Scientist: The target is the 14L protein from Yatapoxvirus: MKTQIIILLLIYFVQDSKNECVKTRSVNIHVPVKETSKVVLECRGDSYFRHFSYVYWIIGKNKTVDQLPPNSGYRERIYLFKKPHRCENRPRADLILTNITDEMRNEKLTCVLIDPKDPLKESVILSKIWNCVYKI

The starting design is an 83-residue minibinder: DLEKLLKEIMEKYAGELSPDERDLYMFAYMIALYAKGKFDEDDKKEFILAYERMKKHFEGKLSPAIRRLLEEGEKVVREIEAQ

Modelled complex:
Amino acid sequence: MKTQIIILLLIYFVQDSKNECVKTRSVNIHVPVKETSKVVLECRGDSYFRHFSYVYWIIGKNKTVDQLPPNSGYRERIYLFKKPHRCENRPRADLILTNITDEMRNEKLTCVLIDPKDPLKESVILSKIWNCVYKI
Amino acid sequence: DLEKLLKEIMEKYAGELSPDERDLYMFAYMIALYAKGKFDEDDKKEFILAYERMKKHFEGKLSPAIRRLLEEGEKVVREIEAQ
């Protein structure tokens, strides 16, 4: 009787530990409240694929930052392994804007999470965000 | 130690790599982990899905190096499926 209860508890325990990890996939952009001379947009991904997952930036329709001329005012900074996690990967890519023009403020800026599933995307247009802040 | 070298390359040069190059290095990194016997059951599932993505994504833009990498990946998938 006591042995059977212990075995049942161990089975229950093992099943709970196997279901610890929630399979999440998301991508989020943090935009600073205020425009300054140098603006950093933080893109943070979350993927339950612990190894094959990363984020990157698209400028406009389909240009990656490495495809832009060197004086475009856009620069990308990539962080592959900031903090190990047993259940997921949390990649980060910063889009750094300097000498910001009206063209850049109105440009569609997209962050893409890549993992083995279909890509996830999140987009912002800075002028729409910063104009909205004034009215709030 | 190949997986360590690939990880160092990715971390050192990440901002200079195109998304396609990051795909290739990350895939090679997983093959190196597999070769060291470091795949658990979730890693095996992840790799199979990553291989299918790689094959689809690089269809029509294979170089000799990419083709060879995908061939190594296919070998790993076959070994996983035989288990």

Where do they meet?

Colleague: Binder helix 1 lies against the target's Ile78, Leu80 and Phe81. Helix 2 crosses target His51, Phe52 and Tyr54 and reaches Glu76, while helix 3 and the loop before it meet the target loop from Phe49 to Phe52, with Pro116 nearby. All structures and binding changes here are computed, not measured.

Scientist: What happens with the binder swaps arginine 22 to lysine and arginine 53 to proline?

Colleague: That mutant is predicted to bind far more weakly than the start. Arg22, in helix 2, originally touches target Tyr54 and Ile78 and forms a salt bridge with Glu76; Arg53, in helix 3, only grazes the target. The mutant cannot be placed reliably. Proline may disrupt the helix, but neither swap is isolated.

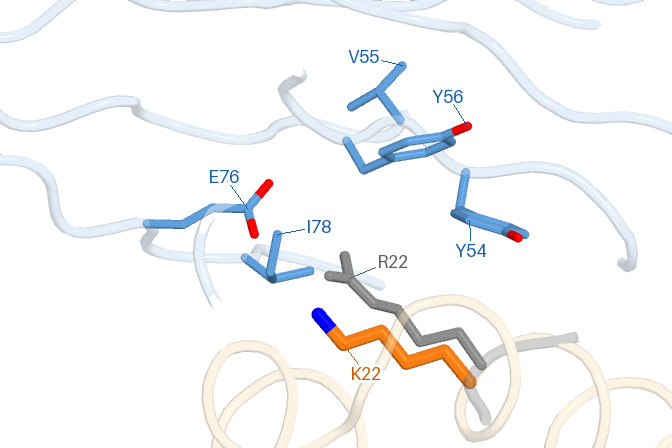
Arginine 22 to lysine, overlaid on the earlier pose near target Tyr54, Glu76 and Ile78, with the old side chain gray, the new one orange and target residues blue. Throughout, dashed lines are the polar contacts of just the one model drawn; the text follows the consensus of the predictions, so the two can differ.

Scientist: And arginine 22 to lysine with methionine 10 to leucine?

Colleague: A predicted gain, making this the best design so far. Leu10, in helix 1, touches target Leu80 and Phe81 as methionine does. Lys22 stays against target Tyr54 and Ile78 but lacks the salt bridge. Leucine may fit its hydrophobic patch better, though this pair alone cannot assign credit.

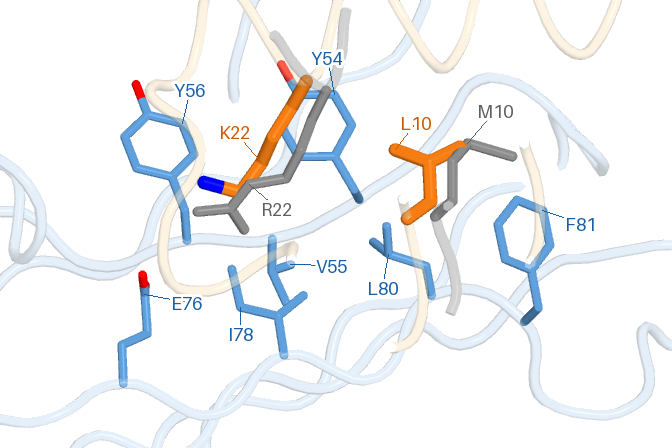
Arginine 22 to lysine and methionine 10 to leucine, with target Tyr54, Glu76, Leu80 and Phe81.

Scientist: From there, what about lysine 22 to glycine?

Colleague: It is predicted to destabilize the complex greatly. No dependable pose emerges, but glycine has no side chain to cover target Tyr54 and Ile78, and its flexibility may loosen helix 2. Lysine stays.

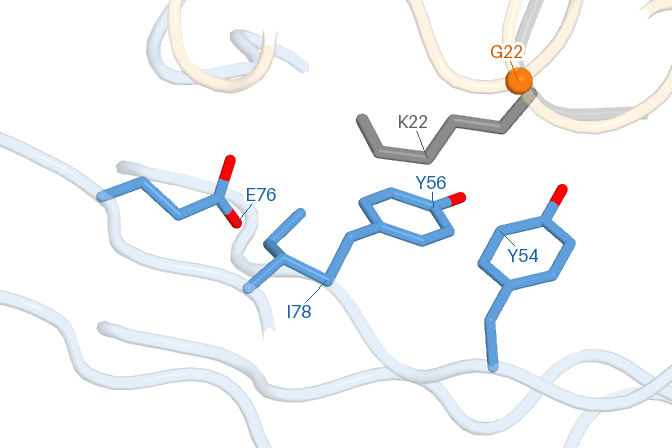
Lysine 22 to glycine, overlaid on the earlier pose beside target Tyr54 and Ile78.

Scientist: Glutamate 11 to methionine, together with aspartate 43 to tryptophan?

Colleague: A large predicted loss. Beforehand, Glu11 in helix 1 rests against target Phe81, and Asp43 in helix 3 makes a salt bridge to target Arg50 and a hydrogen bond to His51. Bulky, neutral tryptophan probably suits that polar spot poorly, but the mutant's placement is uncertain and either swap could contribute.

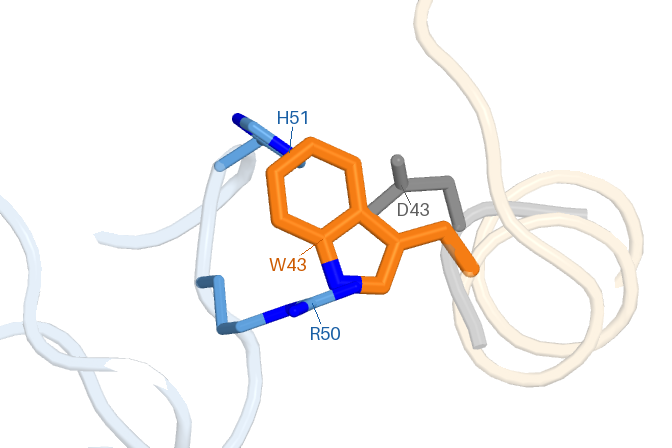
Aspartate 43 to tryptophan, overlaid on the earlier pose beside target Arg50 and His51.

Scientist: How does aspartate 23 to leucine fare?

Colleague: Predicted binding is about the same, so aspartate stays. In helix 2, Asp23 touches target Phe52 and hydrogen-bonds to Tyr54. Leucine lies against both rings, perhaps making up in hydrophobic contact for the missing bond.

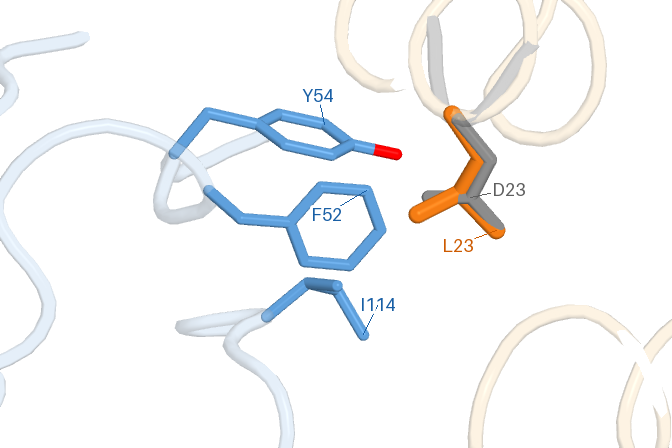
Aspartate 23 to leucine, with target Phe52, Tyr54 and Ile114.

Scientist: What about leucine 17 to methionine with lysine 22 to arginine?

Colleague: This mutant is predicted to bind far more tightly, and both swaps carry forward alongside Leu10. Binder loop residue 17 only brushes target Asp66 either way. Arg22 keeps the contacts with target Tyr54 and Ile78 and regains the Glu76 salt bridge. Its longer reach and broad charged tip plausibly help, though methionine's share is unknown.

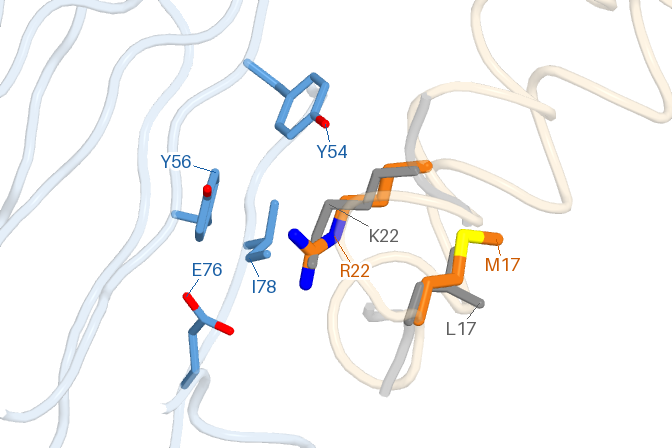
Lysine 22 to arginine and leucine 17 to methionine, with target Tyr54, Glu76 and Ile78.

Scientist: And alanine 14 to tyrosine?

Colleague: That is computed to be strongly unfavorable. Ala14, in helix 1, nestles against target Ile78 and Leu80. Tyrosine also reaches Tyr54, but binder Leu10, Arg22 and Phe27 lose contact with target Leu80, Ile78 and Phe52, respectively. The large ring seems to crowd a closely fitted spot.

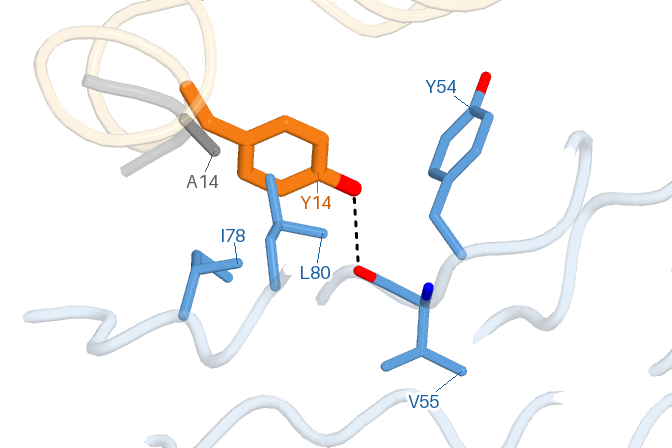
Alanine 14 to tyrosine, with target Tyr54, Ile78 and Leu80.

Scientist: What does arginine 53 to leucine do?

Colleague: It leaves predicted binding essentially unchanged and is not kept. In the best design so far, Arg53 touches target Pro116, which leucine only skims. The salt bridge from binder Arg22 to target Glu76 also disappears, a caution against explaining outcomes by that bridge alone.

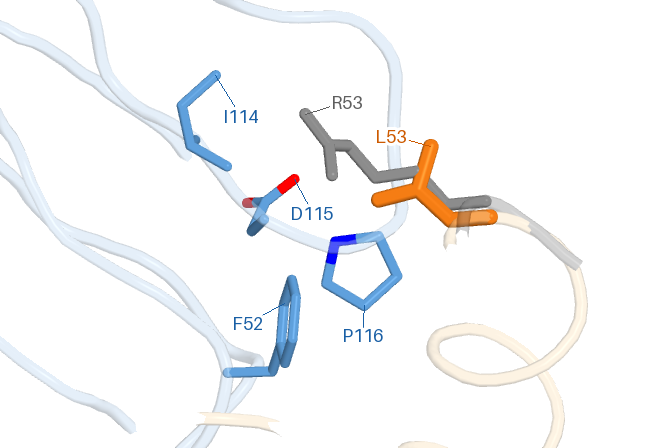
Arginine 53 to leucine, near target Phe52, Asp115 and Pro116.

Scientist: Glutamate 46 to phenylalanine?

Colleague: The swap is predicted to weaken binding sharply. Glu46, in helix 3, lies against target Phe49 and His51 and hydrogen-bonds to the backbone of Arg50, His51 and Phe52. Phenylalanine meets target Tyr48 and Phe49 but makes none of those bonds. Aromatic contact apparently cannot replace a carboxylate holding the loop's backbone.

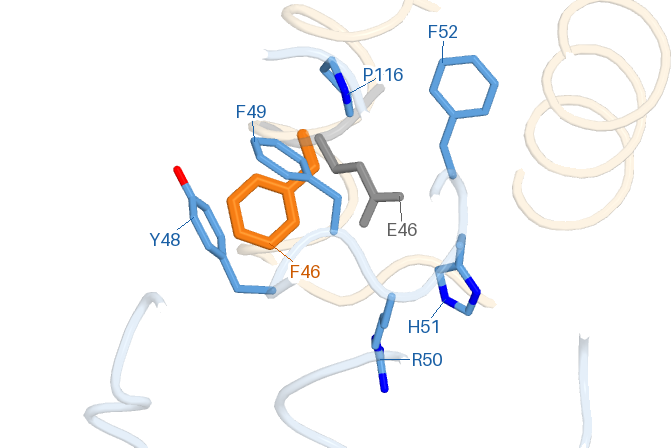
Glutamate 46 to phenylalanine, beside the target stretch from Tyr48 to Phe52.

Scientist: What about glutamate 46 to isoleucine, paired with arginine 22 to lysine?

Colleague: The predicted loss is large, and the binder shifts on the target. Ile46 retains only target Phe49, without the backbone hydrogen bonds, and Lys22 retains only target Tyr54. Both positions give up polar partners, so both may contribute.

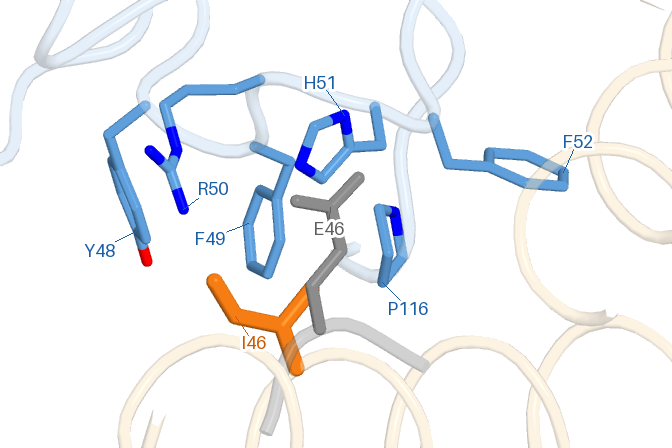
Glutamate 46 to isoleucine, with target Phe49, Arg50, His51 and Phe52.

Scientist: And methionine 54 to lysine?

Colleague: It is predicted to destabilize the complex severely. Met54, in helix 3, leans on target Phe52, whereas lysine finds no lasting partner. Binder Asp23 and Met26 also lose that ring, although Met30 and Glu46 gain it. A charge probably sits badly in this hydrophobic cluster.

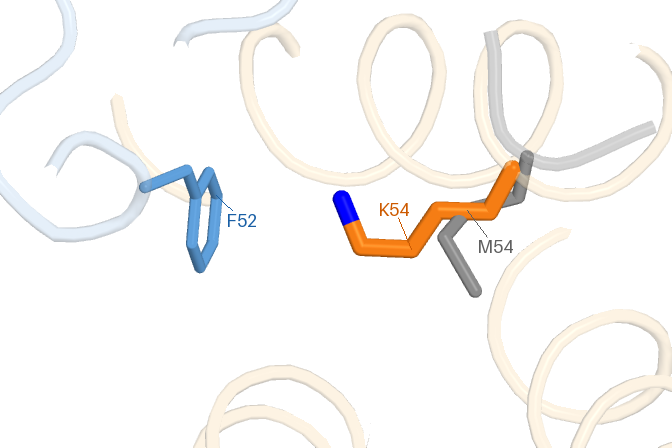
Methionine 54 to lysine, beside target Phe52.

Scientist: How about proline 19 to phenylalanine with alanine 50 to isoleucine?

Colleague: Binding is predicted to be far weaker. Pro19, in helix 2, touches target Tyr56 and Thr64 while its backbone hydrogen-bonds to Tyr54. Ala50, in helix 3, sits against target Phe52 and Pro116. Either larger replacement might crowd the interface, but there is no trustworthy pose to check.

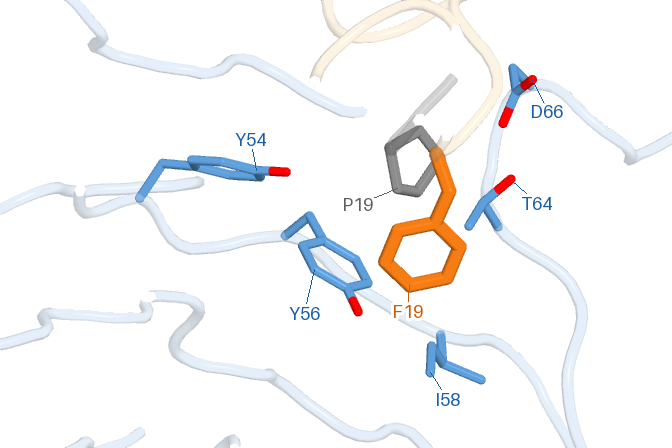
Proline 19 to phenylalanine, with target Tyr54, Tyr56 and Thr64.

Scientist: What does glycine 15 to leucine give?

Colleague: A predicted loss. Gly15, in helix 1, hardly reaches target Ile78, while leucine contacts both Arg77 and Ile78. Elsewhere, binder Arg22 loses its salt bridge and Phe27 leaves target Phe52. Those same losses accompany the neutral swap at position 53, so the contacts do not fully explain this.

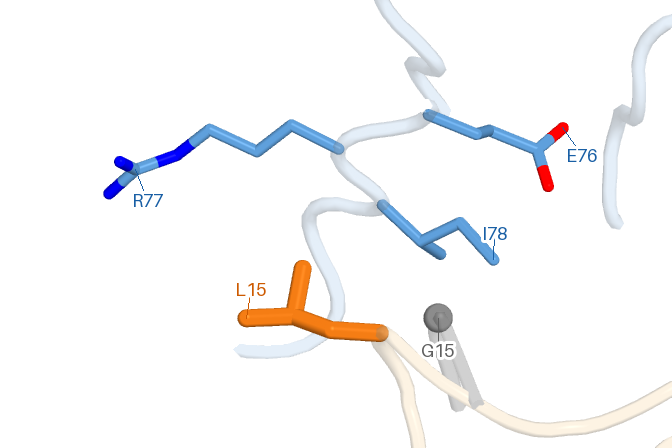
Glycine 15 to leucine, with target Glu76, Arg77 and Ile78.

Scientist: Aspartate 23 to phenylalanine, plus aspartate 40 to tryptophan?

Colleague: Together they are computed to be very unfavorable. Phe23 still touches target Phe52 but lacks the hydrogen bond to Tyr54. In the binder loop, Trp40 lies against target Arg50 and Arg86, replacing a salt bridge to Arg50. Since leucine is tolerated at 23, the lost charge at 40 is a suspect, though phenylalanine's bulk could matter too.

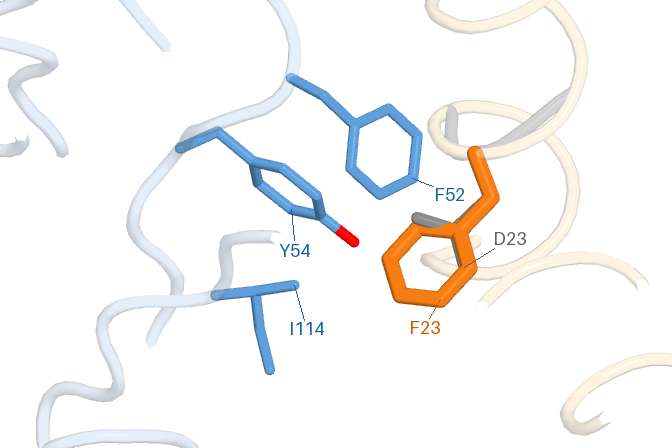
Aspartate 23 to phenylalanine near target Phe52 and Tyr54, with the old binder overlaid on the new pose.

Scientist: And leucine 10 to valine with aspartate 43 to glutamate?

Colleague: This pair is predicted to weaken binding greatly. The shorter Val10 loses target Leu80 and has no consistent contact. The longer Glu43 keeps the hydrogen bond to target His51 and touches Arg50, but without the salt bridge. Even with similar chemistry, length may matter at either position.

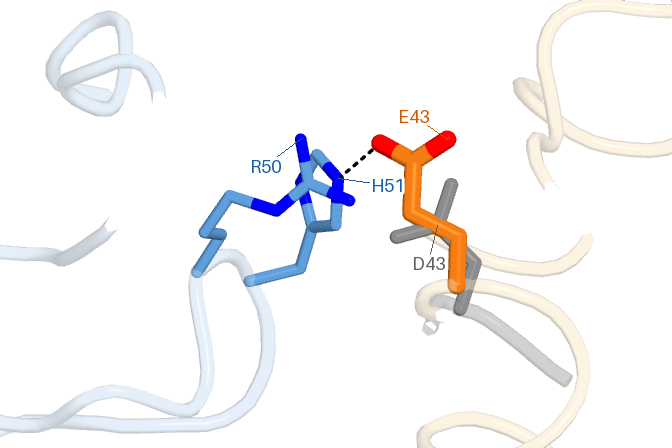
Aspartate 43 to glutamate, with target Arg50 and His51.

Scientist: What about leucine 10 to methionine alone?

Colleague: That mutant is predicted to bind more weakly, so leucine stays. Methionine touches target Phe81 instead of Leu80. This isolates position 10 and supports the idea that leucine helps in its earlier pairing, perhaps because it is less flexible and fits the patch more snugly.

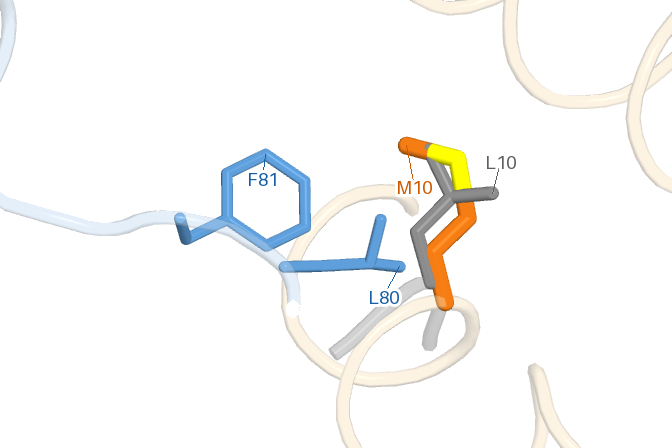
Leucine 10 to methionine, with target Leu80 and Phe81.

Scientist: Leucine 10 to isoleucine, with methionine 54 to valine?

Colleague: A steep predicted loss. Ile10 reaches target Phe81 as well as Leu80, but Val54 no longer holds target Phe52. Binder Asp43 and Glu46 also lose their hydrogen bonds to target His51 and its backbone, respectively. Valine may be too short to support this side of the interface, although isoleucine's part is unresolved.

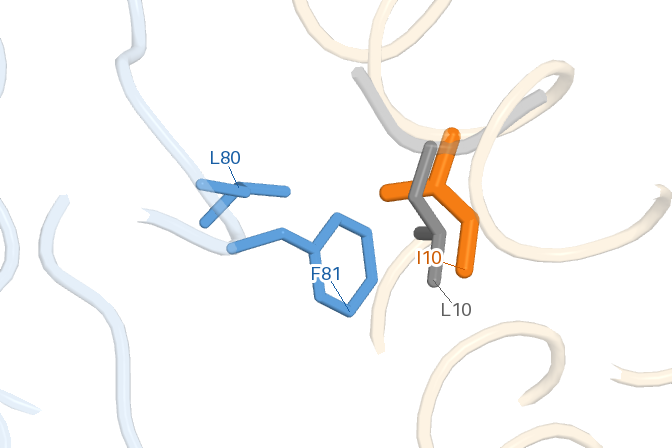
Leucine 10 to isoleucine near target Leu80 and Phe81, with the old binder overlaid on the new pose.

Scientist: How does aspartate 40 to serine fare?

Colleague: It is computed to be highly unfavorable. Serine scarcely reaches target Arg50, so the salt bridge is gone, and binder Phe27 also slips off target Phe52. As a lone swap, it suggests that the negative charge in this binder loop matters.

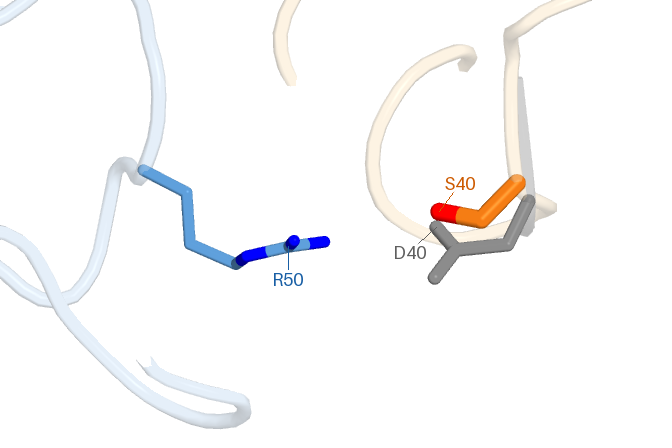
Aspartate 40 to serine, beside target Arg50.

Scientist: And glycine 15 to aspartate?

Colleague: That swap is predicted to stabilize the complex and is kept. Where glycine makes little contact, Asp15 rests against target Arg77 and hydrogen-bonds to the backbone of Ile78. Leucine reaches the same residues with a predicted loss, so the benefit probably comes from the hydrogen bond and a negative charge near arginine.

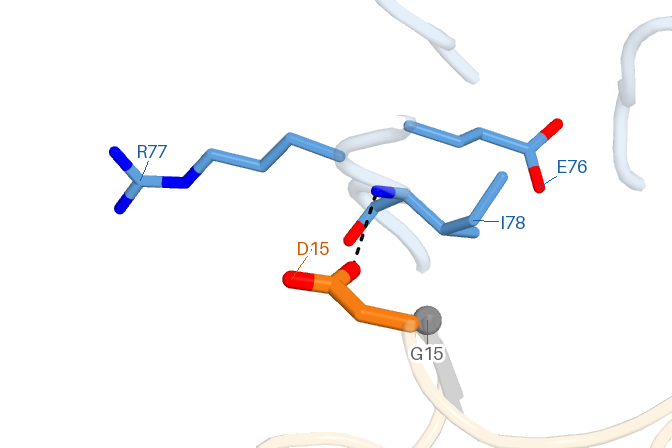
Glycine 15 to aspartate, with target Glu76, Arg77 and Ile78.

Scientist: Which design ranks best overall?

Colleague: That last mutant, which is predicted to bind far more tightly than the start. It carries methionine 10 to leucine, glycine 15 to aspartate and leucine 17 to methionine. Its sequence is: DLEKLLKEILEKYADEMSPDERDLYMFAYMIALYAKGKFDEDDKKEFILAYERMKKHFEGKLSPAIRRLLEEGEKVVREIEAQ

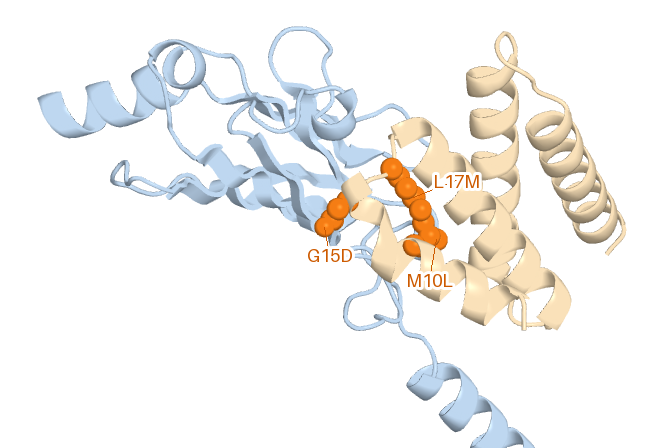
The whole final complex, with the target pale blue, the binder pale orange and side chains that differ from the start as orange spheres.

Scientist: So what does this target want from a binder?

Colleague: The predictions favor acidic side chains facing the target loop from Arg50 to Phe52: binder Asp40 for its positive charge, Glu46 for its backbone and, on the evidence of paired swaps, Asp43. Along the target strand from Glu76 to Ile78, they favor binder Asp15 and probably Arg22. For hydrophobic contact, they favor binder Leu10 against target Leu80 and Phe81, binder Met54 against target Phe52, and a small residue such as alanine at binder position 14. Binder positions 23 and 53 accept leucine with no predicted gain, and Met17's own contribution is unknown.

The predictions argue against removing those acids, or giving the binder tyrosine at 14, leucine at 15, glycine at 22 or lysine at 54. More tentatively, they disfavor extra bulk at 19 and 50 and proline within helix 3.